Client: The target is a SnoaL-like domain protein from Roseobacteraceae.

Target sequence: MSDAIIQFFAAWGMEDAEARATSIRDSVAPAFHYLDPRTPEPISSFDDLVAYVAMYTQFAPGASAEVRNLSETSGHFRATVAFCMADGQVQMGQYFIECDTDNRPLRLIGFAGLGDPA

Starting nanobody, numbered sequentially along the chain: QVQLVESGGGLVQAGGSLRLSCAASGRTESISLMAWFRRAPGKEREFVAAILIKSGTAYYTDSVKGRFTISRDHAKNTVSLQMNSLRPEDTAVYYCAAIDILSNGELKILSWGQGTRVTVSA

The predicted pose of the binder on its target:
């Protein structure tokens, strides 16, 4: 059920550009919307999403993303993701993800950090 | 074939602001996105921010989130990086890059600027 979510974030570490683009296309719903704090406007085109992920992968060679935890409530997911740099630095984020009827991410909204209480 | 001219670097105290500018000339029709990178002393060049020229979609590295804003001119041949709340760790030479997106999704760097130095004193 969550395989598409894992596949999507695994693509962030794929060095082969064509395989990465294919994996992204295969994982998200056709009418997807992607947001995170680095994208002030939603990404909803495959070409823009592929370019966005390619900027991460190609500009920080060896960088990757790993889903460290995944929780579900009725087809809605909270994914805790580690964005790992080649130099060992790790930046944590959390995503709210809604899936379509084929269990593919339809809406992905990312948040920086782990939401530390004030 | 693409020439990039950066400007706006300098010395500033921590908490201050600088605005970098990058003007592209030559065969600019193949530019899909413009990006800023930086190289701190003793470190490798790292990505800072990018903007897709047609859509205006922007991307930032986490350490500059909320402090830096990349923007494009209406002419689409100039991008700027507004750097606020500067910290000593932002000290680096900042480079502009013009980038094409190939049909297989690969990013190809077309050109680099010469770099502009930013020094943030404590």
């Amino acid at each position: 059920m969550s395989d598409a979510i894992i596949q999507f974030f695994a693509a962030w570490g794929m060095e082969d550009a064509e395989a990465r683009a294919t994996s992204i296309r295969d994982s998200v719903a056709p009418a997807f919307h992607y947001l995170d704090p680095r994208t002030p406007e939603p990404i909803s085109s495959f070409d823009d999403l592929v370019a966005y992920v390619a900027m991460y992968t190609q500009f920080a060679p060896g960088a990757s993303a790993e889903v460290r935890n995944l929780s579900e409530t009725s087809g809605h997911f909270r994914a805790t993701v580690a964005f790992c740099m080649a130099d060992g630095q790790v930046q944590m984020g959390q995503y709210f993800i809604e899936c379509d009827t084929d269990n593919r991410p339809l809406r992905l909204i990312g948040f920086a950090g782990l939401g530390d209480p004030a | 074939q693409v020439q990039l001219v950066e400007s706006g670097g300098g010395l500033v105290q921590a908490g201050g602001s600088l605005r970098l500018s990058c003007a592209a000339s030559g065969r600019t029709e193949s530019i899909s996105l413009m990006a800023w990178f930086r190289r701190a002393p003793g470190k490798e060049r790292e990505f800072v921010a990018a903007i897709l020229i047609k859509s205006g979609t922007a991307y930032y590295t986490d350490s500059v989130k909320g402090r830096f804003t990349i923007s494009r001119d209406h002419a689409k041949n100039t991008v700027s990086l507004q750097m606020n709340s500067l910290r000593p760790e932002d000290t680096a030479v900042y480079y502009c890059a013009a980038i094409d997106i190939l049909s297989n999704g690969e990013l190809k760097i077309l050109s680099w600027g010469q770099g502009t130095r930013v020094t943030v004193s404590a």

Consultant: None of these binders has been made or assayed, so all structures and binding effects are predictions.

Client: The first candidate is N104M, in the nanobody's CDR3. How does it fare?

Consultant: It is predicted to impair binding, so the starting design remains the parent. N104 rests against the target's E18, whereas the methionine variant cannot be placed on the target with confidence. A polar amide may suit that charged neighbour better than a longer, greasy side chain.

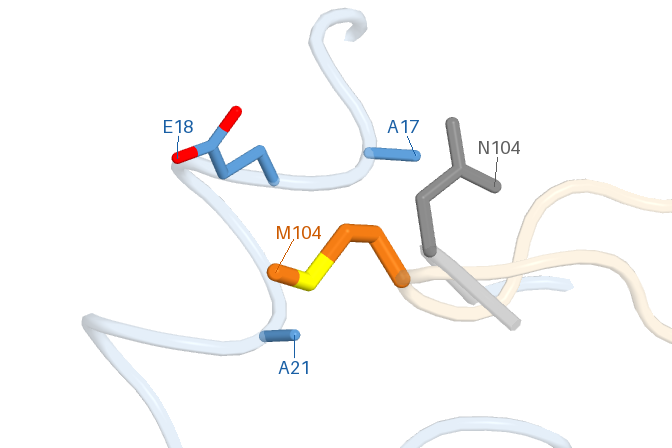
N104M is shown with the old side chain in gray, the new one in orange, and target residues A17, E18 and A21 in blue. Each close-up shows one of several predicted models, with close polar atoms joined by dashes; the text goes by what most predictions agree on, which may be fewer bonds.

Client: What about I99P, also in CDR3?

Consultant: Predicted affinity is lower. I99 makes a hydrophobic contact with the target's F59, and no reliable complex emerges with proline. Proline has less reach, restricts the backbone and lacks an amide hydrogen, so it could disturb both that contact and the shape of the loop.

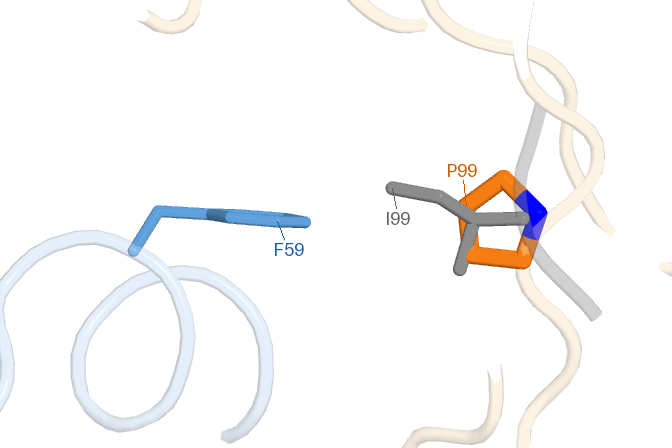
I99P is shown beside the target's F59.

Client: And L107Q, further along that loop?

Consultant: This is expected to be a weaker binder. L107 lies against the target's helical residues A54, M55, Q58 and F59, and its backbone hydrogen-bonds to Q58. Glutamine's placement is uncertain, but a polar amide is probably a poor substitute for leucine on this largely nonpolar patch.

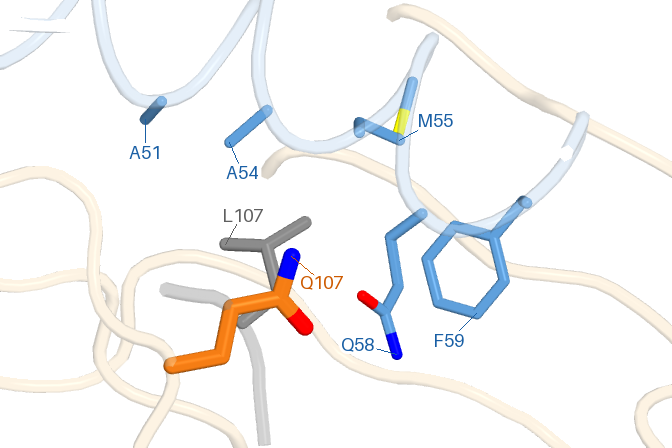
L107Q appears with target residues A51, A54, M55, Q58 and F59.

Client: What does A50L do in CDR2?

Consultant: It lowers predicted affinity. The binder's A50 only grazes the target's M55, and there is no dependable bound structure for the leucine version. My inference is that the space accommodates a methyl group but leaves too little room for a branched side chain.

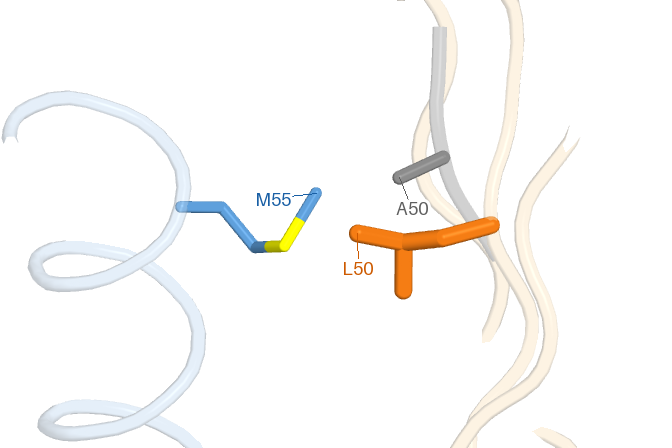
A50L is drawn next to the target's M55.

Client: How does T57D, also in CDR2, compare with the parent?

Consultant: The mutation is predicted to impair binding. T57 sits against I43 in a target loop, while the position of aspartate is unresolved. The target's E41 and D48 are nearby, so repulsion between negative charges is a plausible cause.

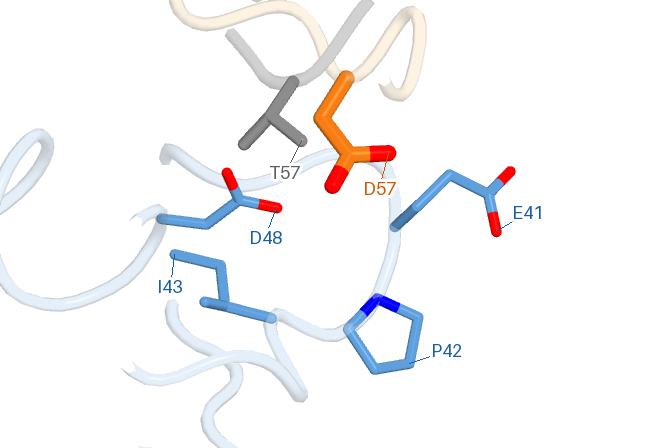
T57D is shown with target residues E41, P42, I43 and D48.

Client: Back in CDR3, what happens with G105T?

Consultant: A weaker binder is expected. G105 skims the target's A17, R20, V50, A54 and Q58, and the threonine variant has no convincing fit. Glycine may let the loop approach these helices closely, or adopt a backbone shape that a beta-branched residue resists.

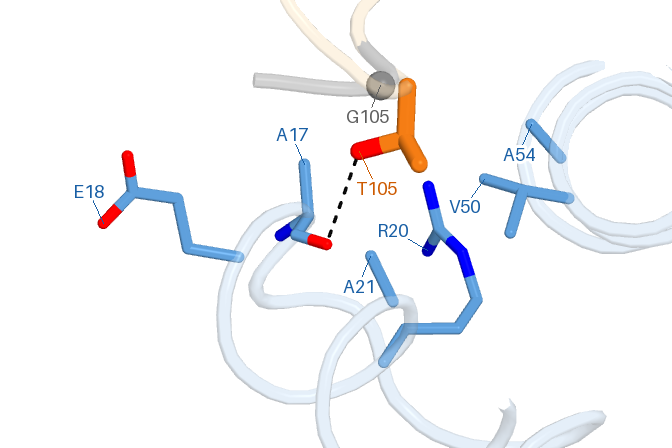
G105T appears among target residues A17, E18, R20, A21, V50 and A54.

Client: What about L52F in CDR2?

Consultant: It is predicted to improve binding and becomes the parent. L52 contacts the target's D48, while F52 covers both D48 and A51, suggesting that the broad ring fits this helix surface better.

Other contacts shift too. The binder's Y59 gains the target's T39, and its Y60 forms a backbone-to-backbone hydrogen bond with the target's R38. The binder's F47 and L107 both lose the target's F59, with F47 meeting M55 instead. The benefit may therefore extend beyond the ring itself.

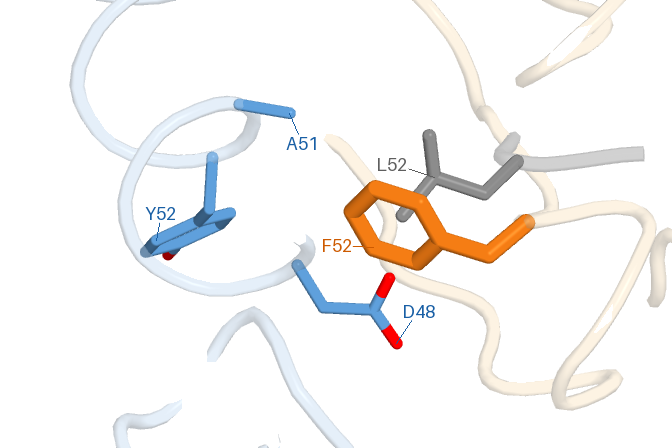
L52F is shown with the target's D48, A51 and Y52.

Client: With F52 in place, how does L107R in CDR3 do?

Consultant: Predicted affinity is far lower. In this parent, L107 touches the target's A51, A54, M55 and Q58 and keeps its backbone hydrogen bond to Q58. Arginine yields no trustworthy arrangement, probably because a long, charged side chain is costly to bury against alanines and methionine.

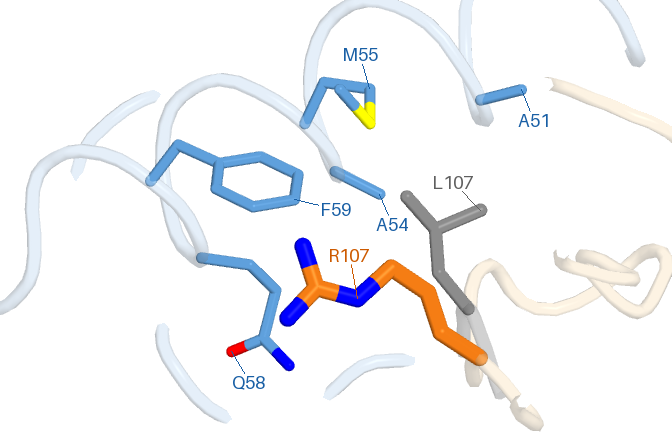
L107R is drawn with target residues A51, A54, M55, Q58 and F59.

Client: And I101L, in the same loop?

Consultant: This candidate is expected to be a much stronger binder, and it takes over as the parent. I101 contacts the target's A51, whereas L101 reaches D47 as well. Meanwhile, the binder's N104 stops packing against the target's E18, as does L107 against Q58. Moving the branch point outward may let leucine settle better on the helix, though the contacts alone do not explain so large a gain.

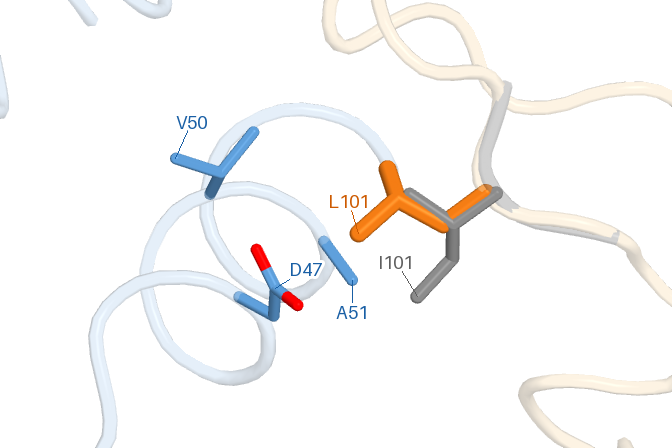
I101L appears beside target residues D47, V50 and A51.

Client: What comes of S32F in CDR1?

Consultant: Predicted affinity is higher, so S32F is carried forward with L52F/I101L. Serine has no consistent contact with the target, while phenylalanine lies across its D47, D48 and A51. The binder's Y59 loses the target's M55, but the added coverage, on the same stretch of helix that F52 and L101 engage, seems to outweigh that.

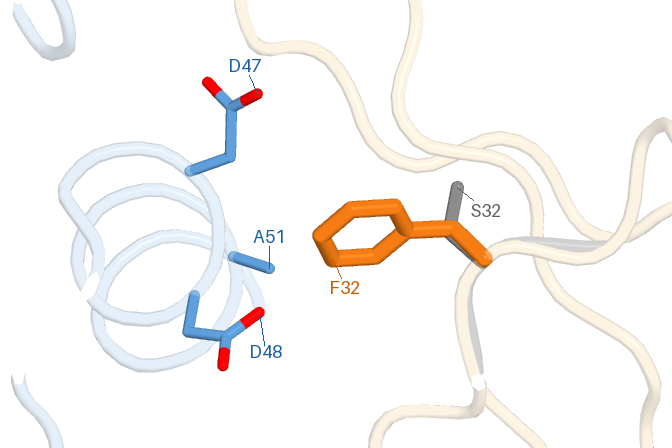
S32F is shown with target residues D47, D48 and A51.

Client: Suppose that position changes again, with F32N?

Consultant: That is predicted to impair binding, and F32 stays. Asparagine gives up the ring's packing against the target's D47, D48 and A51, merely brushing A51. The binder's Y59 regains the target's M55, apparently without making up the loss. Like serine, asparagine seems too small and polar to cover this surface.

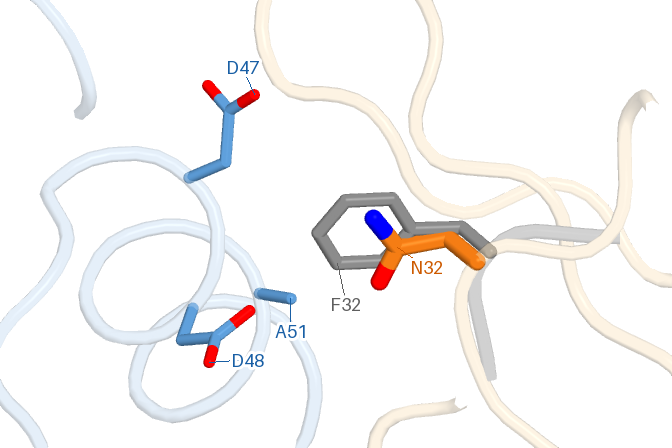
F32N is drawn beside the target's D47, D48 and A51.

Client: How about F52R in CDR2?

Consultant: It is expected to bind more weakly than the parent. Arginine trades the ring's contacts with the target's D48 and A51 for a salt bridge to D48. That aspartate loses its packing with the binder's F32 and its hydrogen bond with S55, and the backbone bond between binder Y60 and target R38 also goes.

The binder's L33 and Y59 pick up the target's M55, and its F47 picks up F59. Evidently these contacts and a salt bridge may be worth less than the network they replace.

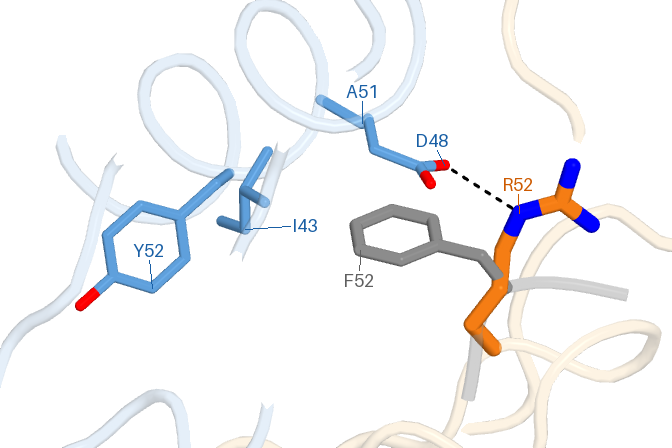
F52R appears with the target's I43, D48, A51 and Y52.

Client: And F52Y?

Consultant: Predicted affinity is about the same, so the parent keeps F52. The tyrosine still leans on the target's D48 and adds a hydrogen bond to its backbone, but no longer packs against A51. Those changes may offset each other, which suggests that the aromatic ring is the useful feature.

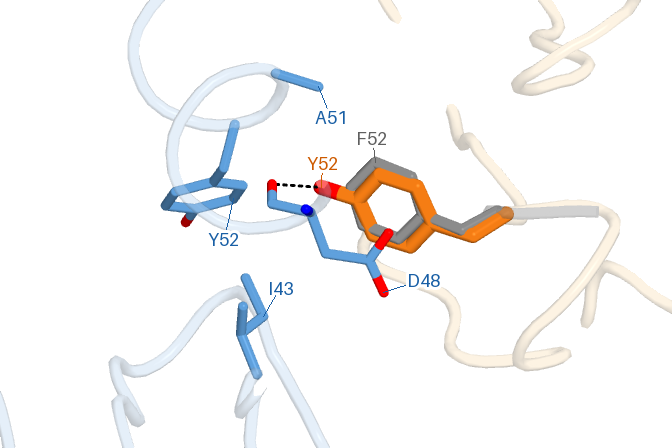
The binder's F52Y is shown with the target's I43, D48, A51 and Y52.

Client: What does L107W do in CDR3?

Consultant: It is predicted to impair binding severely. Here L107 fits against the target's A51, A54 and M55, with its backbone bonded to Q58, while the tryptophan variant has no well-defined binding mode. The indole is probably too bulky. Taken with glutamine and arginine, this suggests that the site selects for both size and nonpolar character.

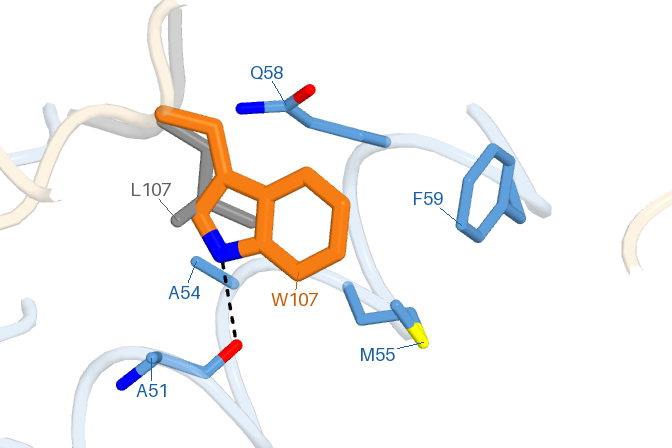
L107W is drawn among target residues A51, A54, M55, Q58 and F59.

Client: How does T57I in CDR2 turn out?

Consultant: Expected binding is essentially unchanged, and T57 is retained. In this parent, threonine only lightly touches the target's E41, P42, I43 and D48, and isoleucine does likewise. The salt bridge from the binder's D62 to the target's R38 disappears without an evident net cost. The earlier aspartate result thus seems more likely to reflect charge than a need for threonine.

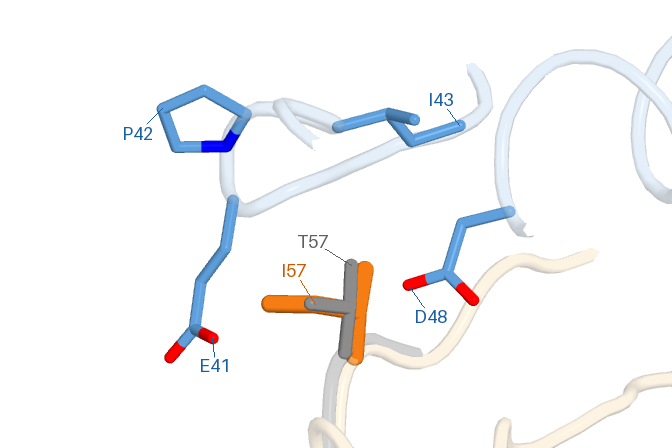
T57I appears near target residues E41, P42, I43 and D48.

Client: And its neighbour, A58V?

Consultant: It makes no appreciable difference to predicted affinity and is not carried forward. A58 has only glancing contact with the target's R38, T39 and P40, whereas valine rests against P40. That small hydrophobic contact with the loop appears to add little.

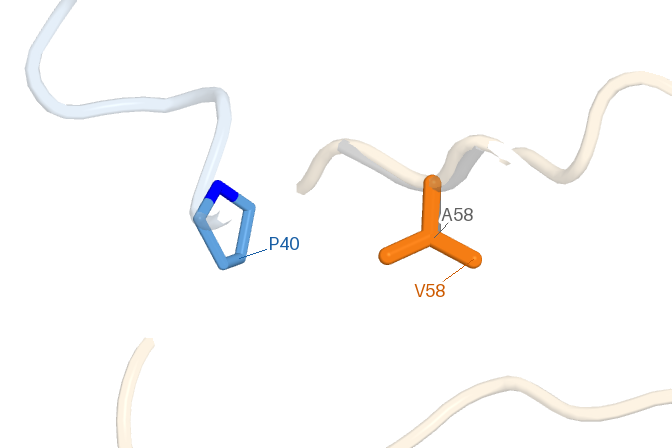
A58V is shown beside the target's P40.

Client: Which design comes out best overall?

Consultant: The one carrying S32F/L52F/I101L, which is expected to be a far stronger binder than the starting nanobody and has a confidently modelled interface.

Its sequence is: QVQLVESGGGLVQAGGSLRLSCAASGRTESIFLMAWFRRAPGKEREFVAAIFIKSGTAYYTDSVKGRFTISRDHAKNTVSLQMNSLRPEDTAVYYCAAIDLLSNGELKILSWGQGTRVTVSA

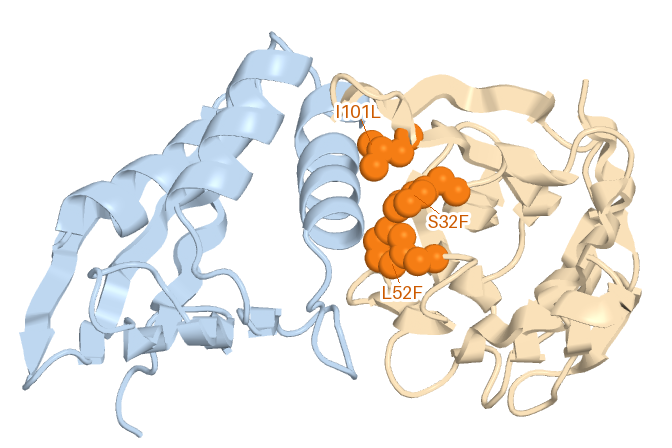
The whole final complex is shown with the target in pale blue, the binder in pale orange, and the S32F/L52F/I101L side chains as orange spheres.

Client: So what does this target want from a binder?

Consultant: The predictions favor well-fitted hydrophobic side chains along the target's helical surface from D47 to F59. On the binder, that means phenylalanine at 32, phenylalanine or tyrosine at 52, and leucine at 101, together covering the target's D47, D48 and A51. Further along, they favor leucine at 107 against the target's A51, A54 and M55, with the binder's I109 meeting F59.

Polar contacts surround this core. The binder's S55 hydrogen-bonds to the target's D48, and the backbones of its Y60, N104 and L107 bond to the target's R38, E18 and Q58, respectively. The binder's D62 forms a salt bridge with R38, its K65 bonds to the backbone of P37, and its Y59 lies against the target's T39 and Y52.

The predictions argue against small polar residues at binder position 32, arginine at 52, aspartate at 57, and polar, charged or oversized replacements at 107. They also favor keeping A50 and G105 small, and avoiding proline at 99 and methionine at 104.